The target is a DUF3107 domain-containing protein from Thermomonosporaceae.

Target sequence: MQVRIGVQNVPKELVVDTALSADEVQDALREALSGPDGVLVLKDRRAGRIVIPAGRVGYLEISEDEQRSVGFGTQYT

Starting nanobody, numbered sequentially rather than by an antibody scheme: QVQLQESGGGLVQPGGSLRLSCAASGSTEFLFSMGWYRQAPGKQRELVAAILRSGRTKYADSVKGRFTISRDNAKNTVYLQMNSLKPEDTAVYYCTARSQIDDGDYWGQGTQVTVSS

Computed backbone of the complex, before any changes:
């Protein structure tokens, strides 16, 4: 699943191919924004581990794929 | 590099209860989501319940109110308490996990749950 990440003061958009679902990526950002050290951690399939200070994230663009490795979309409570 | 071991399956009467456990071992530091899928004969594998490291949960509509997922992050273990069991809950139950830093999903070997008179 592809995520495009805008980082403040970084002109190029980051593109990450993650194994996480769209809802899991969104929840990972929510968790990162609530923590004292505030980092978003994702693994790109090709490049490796990507770590971004959550306060520097301007936006995420999440492109949902038709198929997921785990099967269901998630609505966590 | 992560191994999942299920336990707690078996044969139970309708209306009964079972508790499934799944312990993760190996490179568990960044395990993010853990959950349970099930597959009955002739049917597609379906999500039963999932839980995030934060404690947020999801349930299939067919198990809401009867099943409860919980997680012990210190032990890297997820539990599924199954109450008010019905014959349609009969399936192989698979533990699954997803890491923030690995490609793909981890799956256990499965544990059989049979609900029969």
């Amino acid at each position: 699943m592809q995520v495009r990440i805008g980082v403040q003061n970084v002109p190029k958009e980051l593109v990450v191919d993650t194994a996480l679902s769209a809802d899991e990526v969104q929840d990972a950002l929510r968790e990162a924004l609530s923590g004292p050290d505030g980092v978003l951690v994702l693994k790109d399939r090709r490049a490796g581990r990507i770590v971004i200070p959550a306060g520097r994230v301007g936006y995420l663009e999440i492109s949902e794929d038709e198929q997921r490795s785990v099967g269901f979309g998630t609505q966590y409570t | 590099q992560v191994q999942l071991q299920e336990s707690g399956g078996g044969l139970v009467q309708p209306g009964g209860s079972l508790r499934l456990s799944c312990a993760a071992s190996g490179s568990t530091e960044f395990l993010f989501s853990m959950g349970w899928y099930r597959q009955a004969p002739g049917k597609q594998r379906e999500l039963v319940a999932a839980i995030l490291r934060s404690g947020r949960t999801k349930y299939a509509d067919s198990v809401k109110g009867r099943f409860t997922i919980s997680r012990d992050n210190a032990k890297n273990t997820v539990y599924l308490q199954m109450n008010s069991l019905k014959p349609e809950d009969t399936a192989v139950y698979y533990c699954t996990a997803r890491s923030q830093i690995d490609d793909g999903d981890y799956w256990g070997q499965g544990t059989q749950v049979t609900v029969s008179s």

Every structure and outcome here reflects a computed prediction of the interface, not a laboratory measurement.

What does R98K do to the starting design, our first reference? In the binder's CDR3, Arg98 lies against target Leu20 and Glu24 and forms a salt bridge with the latter.

Result: The variant is predicted to bind more tightly and becomes the reference. Lys98 keeps the same contacts, so a slimmer positive group appears sufficient. Elsewhere, binder Asp103 gains packing against target Lys43, while binder Phe30 leaves target Arg49.

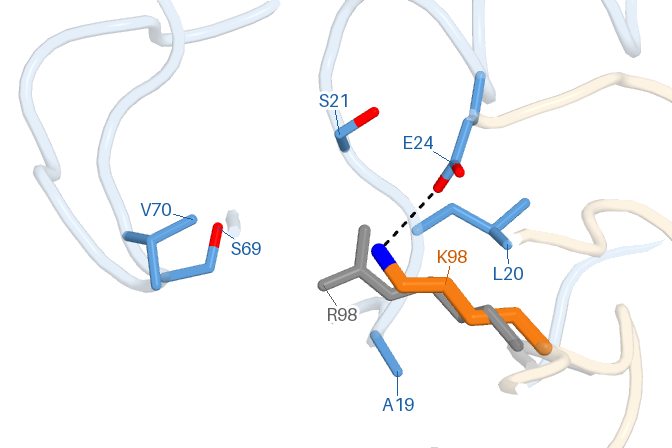
R98K, with the old side chain gray, the new one orange and target residues, including Leu20 and Glu24, blue. Dashes in these pictures mark polar contacts in a single prediction; the description keeps to bonds found in a majority of the models.

How does D102Y fare, given that Asp102 in CDR3 only grazes target Ala19 and Lys43?

Result: It is far inferior by the score, and the binder has no reliable placement. Losing negative charge near Lys43 may matter, but such faint contacts do not explain so large an effect.

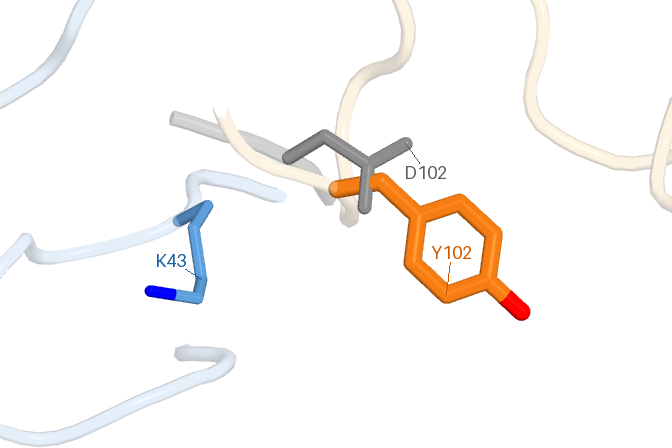
D102Y beside target Lys43.

Ile101 in CDR3 rests against target Arg49. What follows from I101E?

Result: Binding is predicted to weaken. The binder shifts, leaving Glu101 just brushing target Lys43, while binder Glu29 pairs with Arg49. Binder Ser33, Leu52 and Arg53 lose contacts with target Glu24, Asp27 and Glu31, respectively, which probably outweighs the gains.

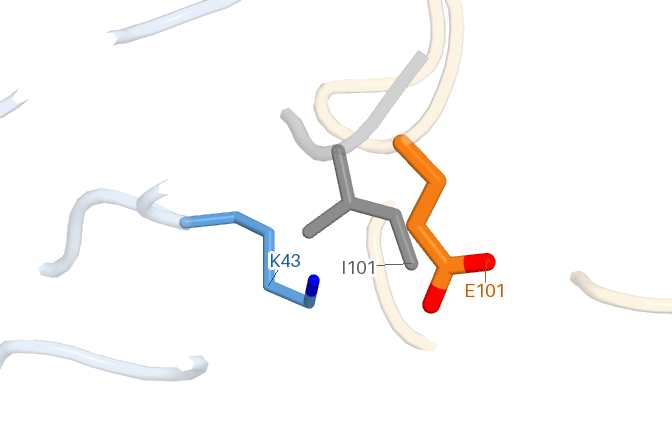
I101E near target Lys43, with the old binder laid onto the new pose.

What happens with S54R, which replaces a CDR2 serine hydrogen-bonded to target Asp27?

Result: The replacement is computed to be strongly unfavorable. Arg54 lies against target Arg30 and Glu31, with its charge close to that of Arg30. In this reference, repulsion and the lost hydrogen bond are plausible costs.

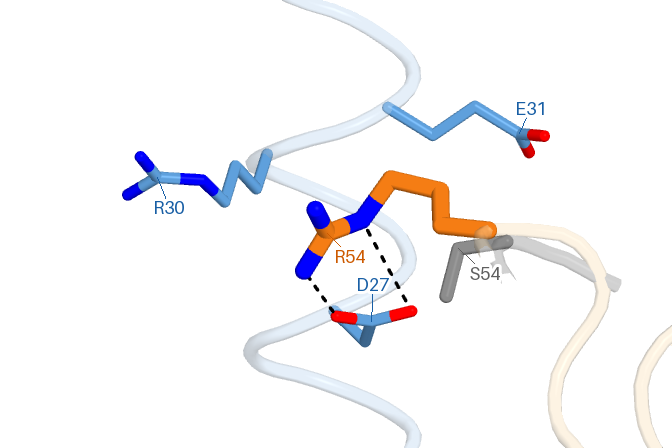
S54R with target Asp27, Arg30 and Glu31.

Leu52 in CDR2 sits against target Asp27 and Tyr76. What is the effect of L52Y?

Result: The variant is predicted to bind much more weakly, and no dependable pose emerges. The aromatic ring may be too large for the space leucine fills.

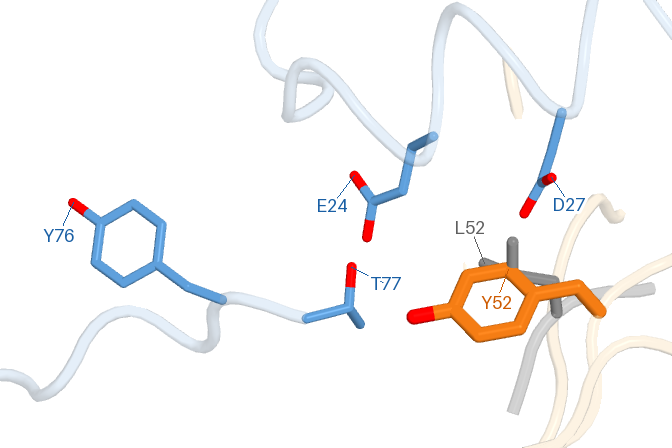
L52Y among target Glu24, Asp27, Tyr76 and Thr77.

What about L52V, which puts a shorter side chain beside the same target residues?

Result: It is inferior by the score. Val52 still meets Tyr76 but no longer Asp27, suggesting that this position needs reach as well as nonpolar character.

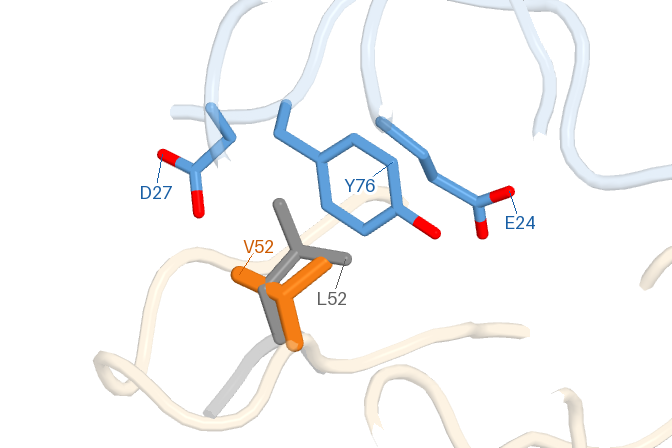
L52V with target Glu24, Asp27 and Tyr76.

How does S54T compare, keeping a hydroxyl where binder Ser54 hydrogen-bonds to target Asp27?

Result: The replacement is predicted to impair binding. Thr54 touches target Glu31 and lacks the bond to Asp27, perhaps because its extra methyl group redirects the hydroxyl.

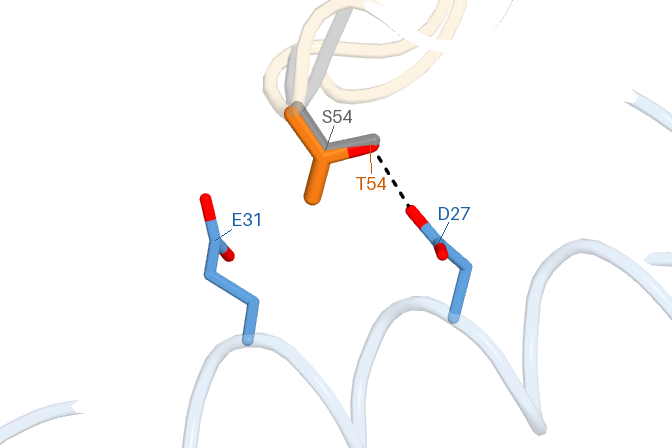
S54T beside target Asp27 and Glu31.

Gln100 in CDR3 hydrogen-bonds to the backbone of target Val41, and its own backbone bonds to that of target Lys43. What does Q100F do?

Result: Predicted binding is far weaker, with no trustworthy arrangement of the complex. Phenylalanine lacks the amide that bonds to this target strand, and its bulk may also disturb the backbone pairing.

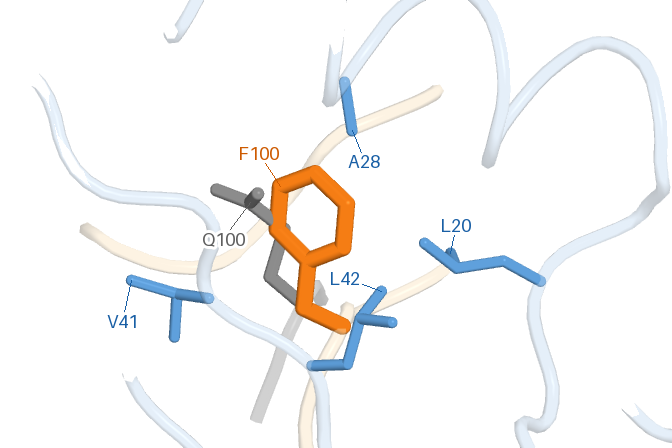
Q100F laid onto the earlier design's pose, with target Leu20, Ala28, Val41 and Leu42.

What comes of L52K, which puts a positive charge where binder Leu52 meets target Asp27 and Tyr76?

Result: It is computed to be highly unfavorable, and the binder's position is uncertain. Despite the acidic neighbor, lysine seems a poor substitute for leucine's branched, nonpolar packing.

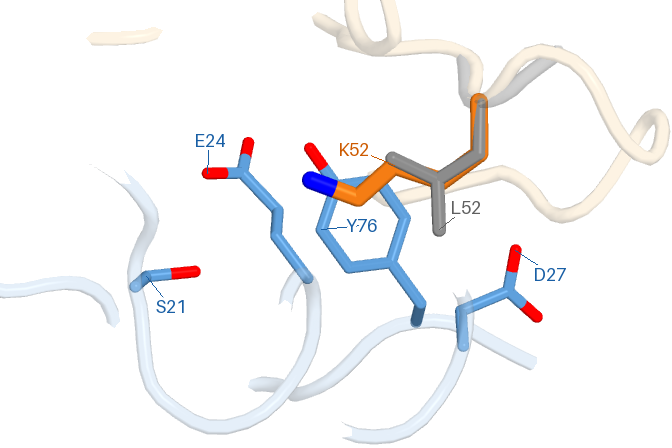
L52K laid onto the earlier design's pose, with target Ser21, Glu24, Asp27 and Tyr76.

Arg53 in CDR2 forms a salt bridge with target Glu31. How does R53S fare?

Result: By the score it is far inferior, yielding no reliable complex. Serine has neither the charge nor the length of arginine, so reaching Glu31 probably helps hold this loop on the target helix.

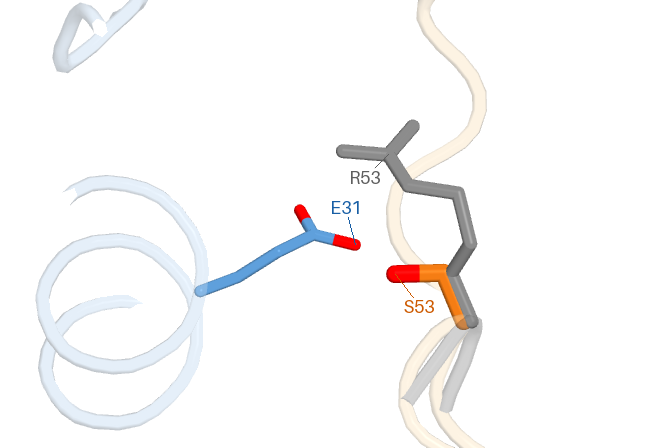
R53S laid onto the earlier design's pose, beside target Glu31.

What does S33V change, given that Ser33 in CDR1 hydrogen-bonds to target Glu24?

Result: Predicted binding is essentially unchanged, and the reference stays. Val33 packs against Glu24, while binder Lys98 loses its packing there. The new contact may roughly offset the losses.

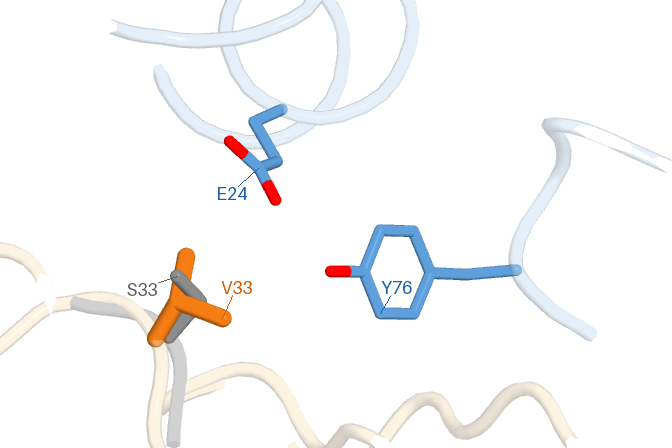
S33V with target Glu24 and Tyr76.

Tyr59 in CDR2 makes only glancing contact with target Phe72 and Thr74. What follows from Y59W?

Result: The variant is about level by the score and is not kept. Trp59 merely skims Thr74, consistent with a peripheral position where either ring contributes little.

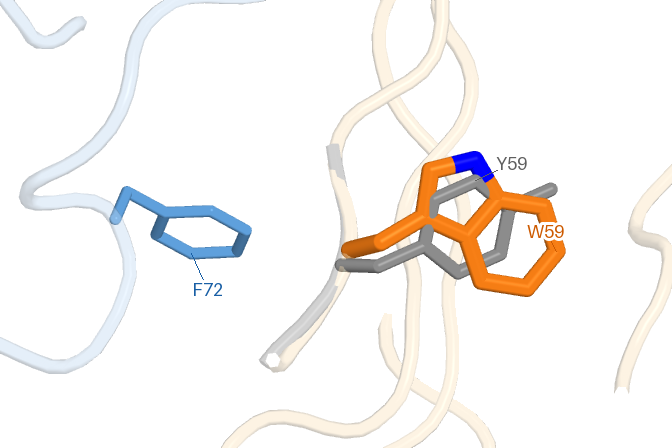
Y59W near target Phe72.

How does L52D fare, placing a negative charge where binder Leu52 touches target Asp27 and Tyr76?

Result: It is predicted to impair binding severely, leaving the pose unresolved. Aspartate offers little nonpolar surface and is probably repelled by target Glu24 and Asp27.

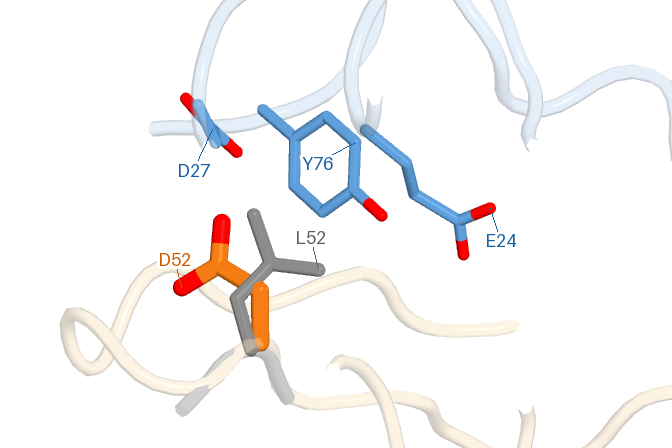
L52D among target Glu24, Asp27 and Tyr76.

Lys58 in CDR2 lies along target Phe72, Gln75 and Tyr76. What is the effect of K58F?

Result: The replacement is computed to be very unfavorable, and the binder cannot be placed with confidence. Even with aromatic neighbors, a rigid ring may fit the target's C-terminal tail less well than a flexible chain.

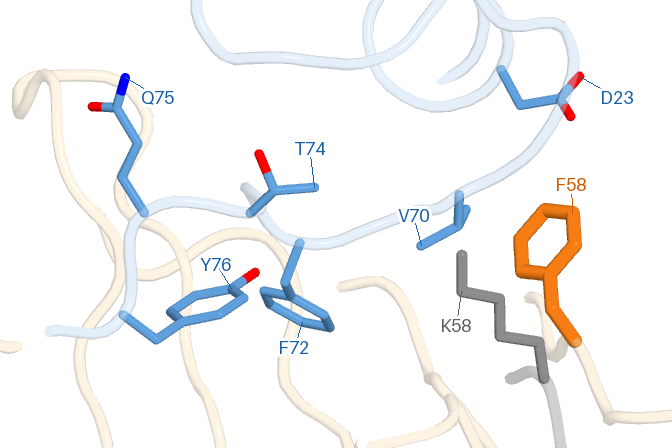
K58F with target residues including Phe72, Thr74, Gln75 and Tyr76.

What happens with S33F, which puts a ring where binder Ser33 bonds to target Glu24?

Result: Much weaker binding is predicted, without a credible pose. Since valine also lacks the hydroxyl and is tolerated, size is the likelier problem.

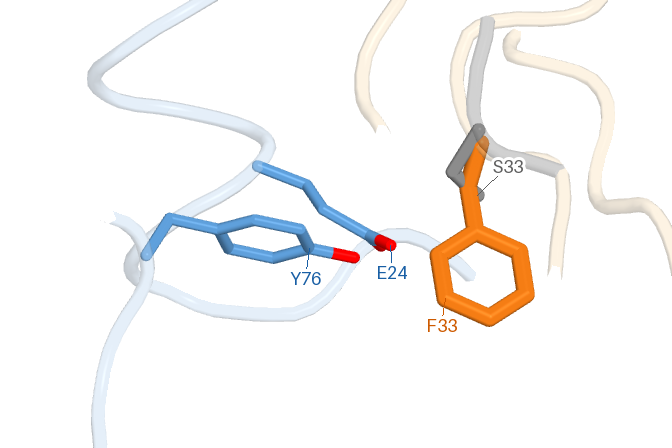
S33F laid onto the earlier design's pose, with target Glu24 and Tyr76.

Phe32 in CDR1 covers Glu24, Asp27 and Ala28 on the target helix. What does F32T do?

Result: The variant is superior by the score and becomes the reference, carrying R98K with it. Thr32 contacts target Leu20 and Glu24, and binder Ser33 gains packing against Glu24. Binder Arg53 adds a backbone hydrogen bond to Asp27 and trades its salt bridge with target Glu31 for packing, while binder Arg56 loses a salt bridge with Asp27. A smaller, polar residue may let the loops settle more comfortably on this acidic helix.

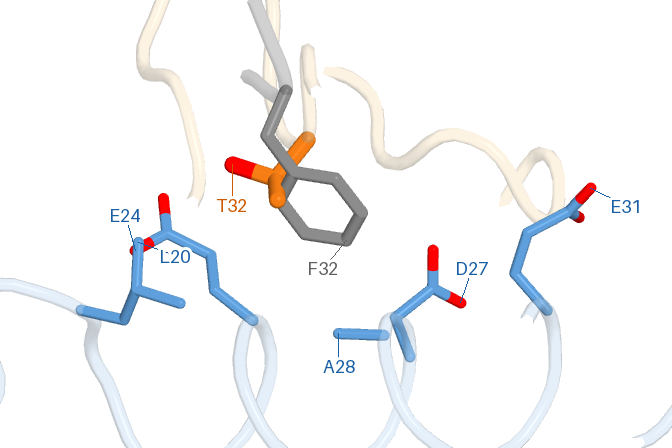
F32T with target Leu20, Glu24, Asp27, Ala28 and Glu31.

How does F30M compare, now that Phe30 in CDR1 leans on target Val41?

Result: This variant is predicted to bind more weakly. Met30 still touches Val41, but binder Gln100 loses its packing against target Leu20. The ring may support the neighboring loop better than flexible methionine does.

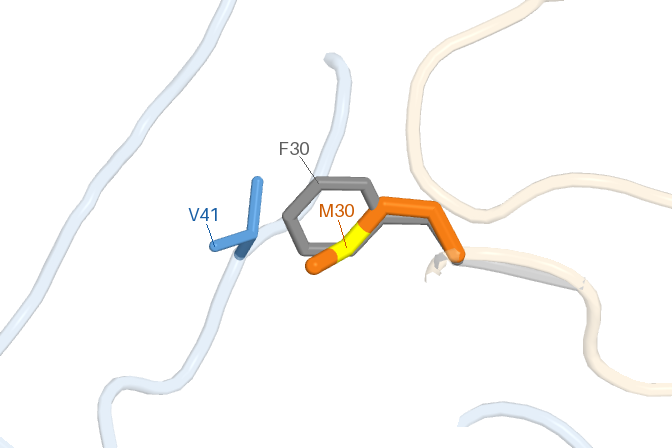
F30M beside target Val41.

Binder Ser54 now hydrogen-bonds to target Asp27 through both backbone and side chain. What follows from S54I?

Result: It is computed to be unfavorable. Ile54 keeps the backbone bond and packs against target Asp27 and Arg30, which apparently does not repay the loss of the hydroxyl's bond.

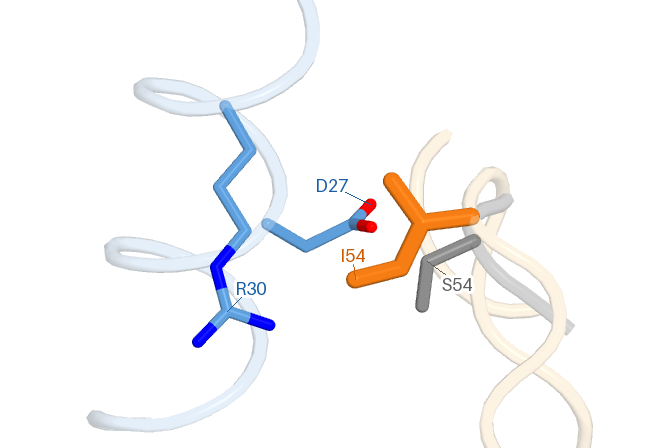
S54I with target Asp27 and Arg30.

What does S54R do in the reference containing Thr32, where binder Ser54 makes those same bonds to target Asp27?

Result: The replacement is predicted to improve binding and is kept. Arg54 retains the backbone bond, lies against target Asp27, Arg30 and Glu31, and forms a salt bridge with Glu31. Only F32T separates this variant from the earlier, strongly unfavorable one with S54R. It probably repositions CDR2 so that arginine can pair with Glu31 with less repulsion from Arg30.

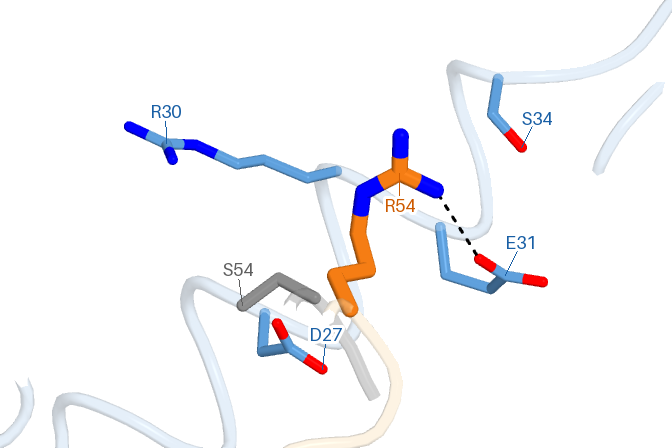
S54R with target Asp27, Arg30, Glu31 and Ser34.

The best design overall combines F32T, S54R and R98K. It is far superior to the start by the score, and its interface is predicted with confidence.

Final sequence: QVQLQESGGGLVQPGGSLRLSCAASGSTEFLTSMGWYRQAPGKQRELVAAILRRGRTKYADSVKGRFTISRDNAKNTVYLQMNSLKPEDTAVYYCTAKSQIDDGDYWGQGTQVTVSS

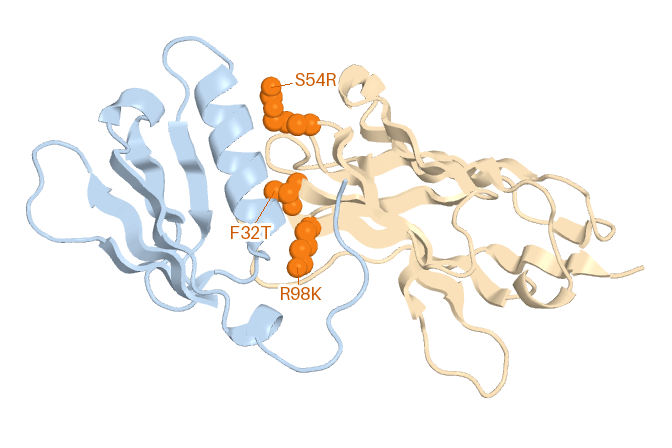
The whole final complex, with the target pale blue, the binder pale orange and the side chains changed by F32T, S54R and R98K as orange spheres.

The predictions favor a binder that meets the target's acidic helix with well-placed positive charges: binder Lys98 at target Glu24, Arg53 and Arg54 at target Glu31, and Arg56 at target Asp23. Arg54 is favored with Thr32 in the binder, but not with Phe32. Small side chains suit binder positions 32 and 33, and leucine at 52 spans the helix and target Tyr76 better than any alternative tried.

Along the target's strands, the predictions favor binder Gln100 for hydrogen bonding to the backbone, with Phe30 and Ile101 for packing. At the target's tail, they prefer binder Lys58 to phenylalanine. In the binder, they argue against the aromatic replacements tried at 33, 52, 58, 100 and 102, a charge at 52, glutamate at 101, serine at 53, and threonine or isoleucine at 54.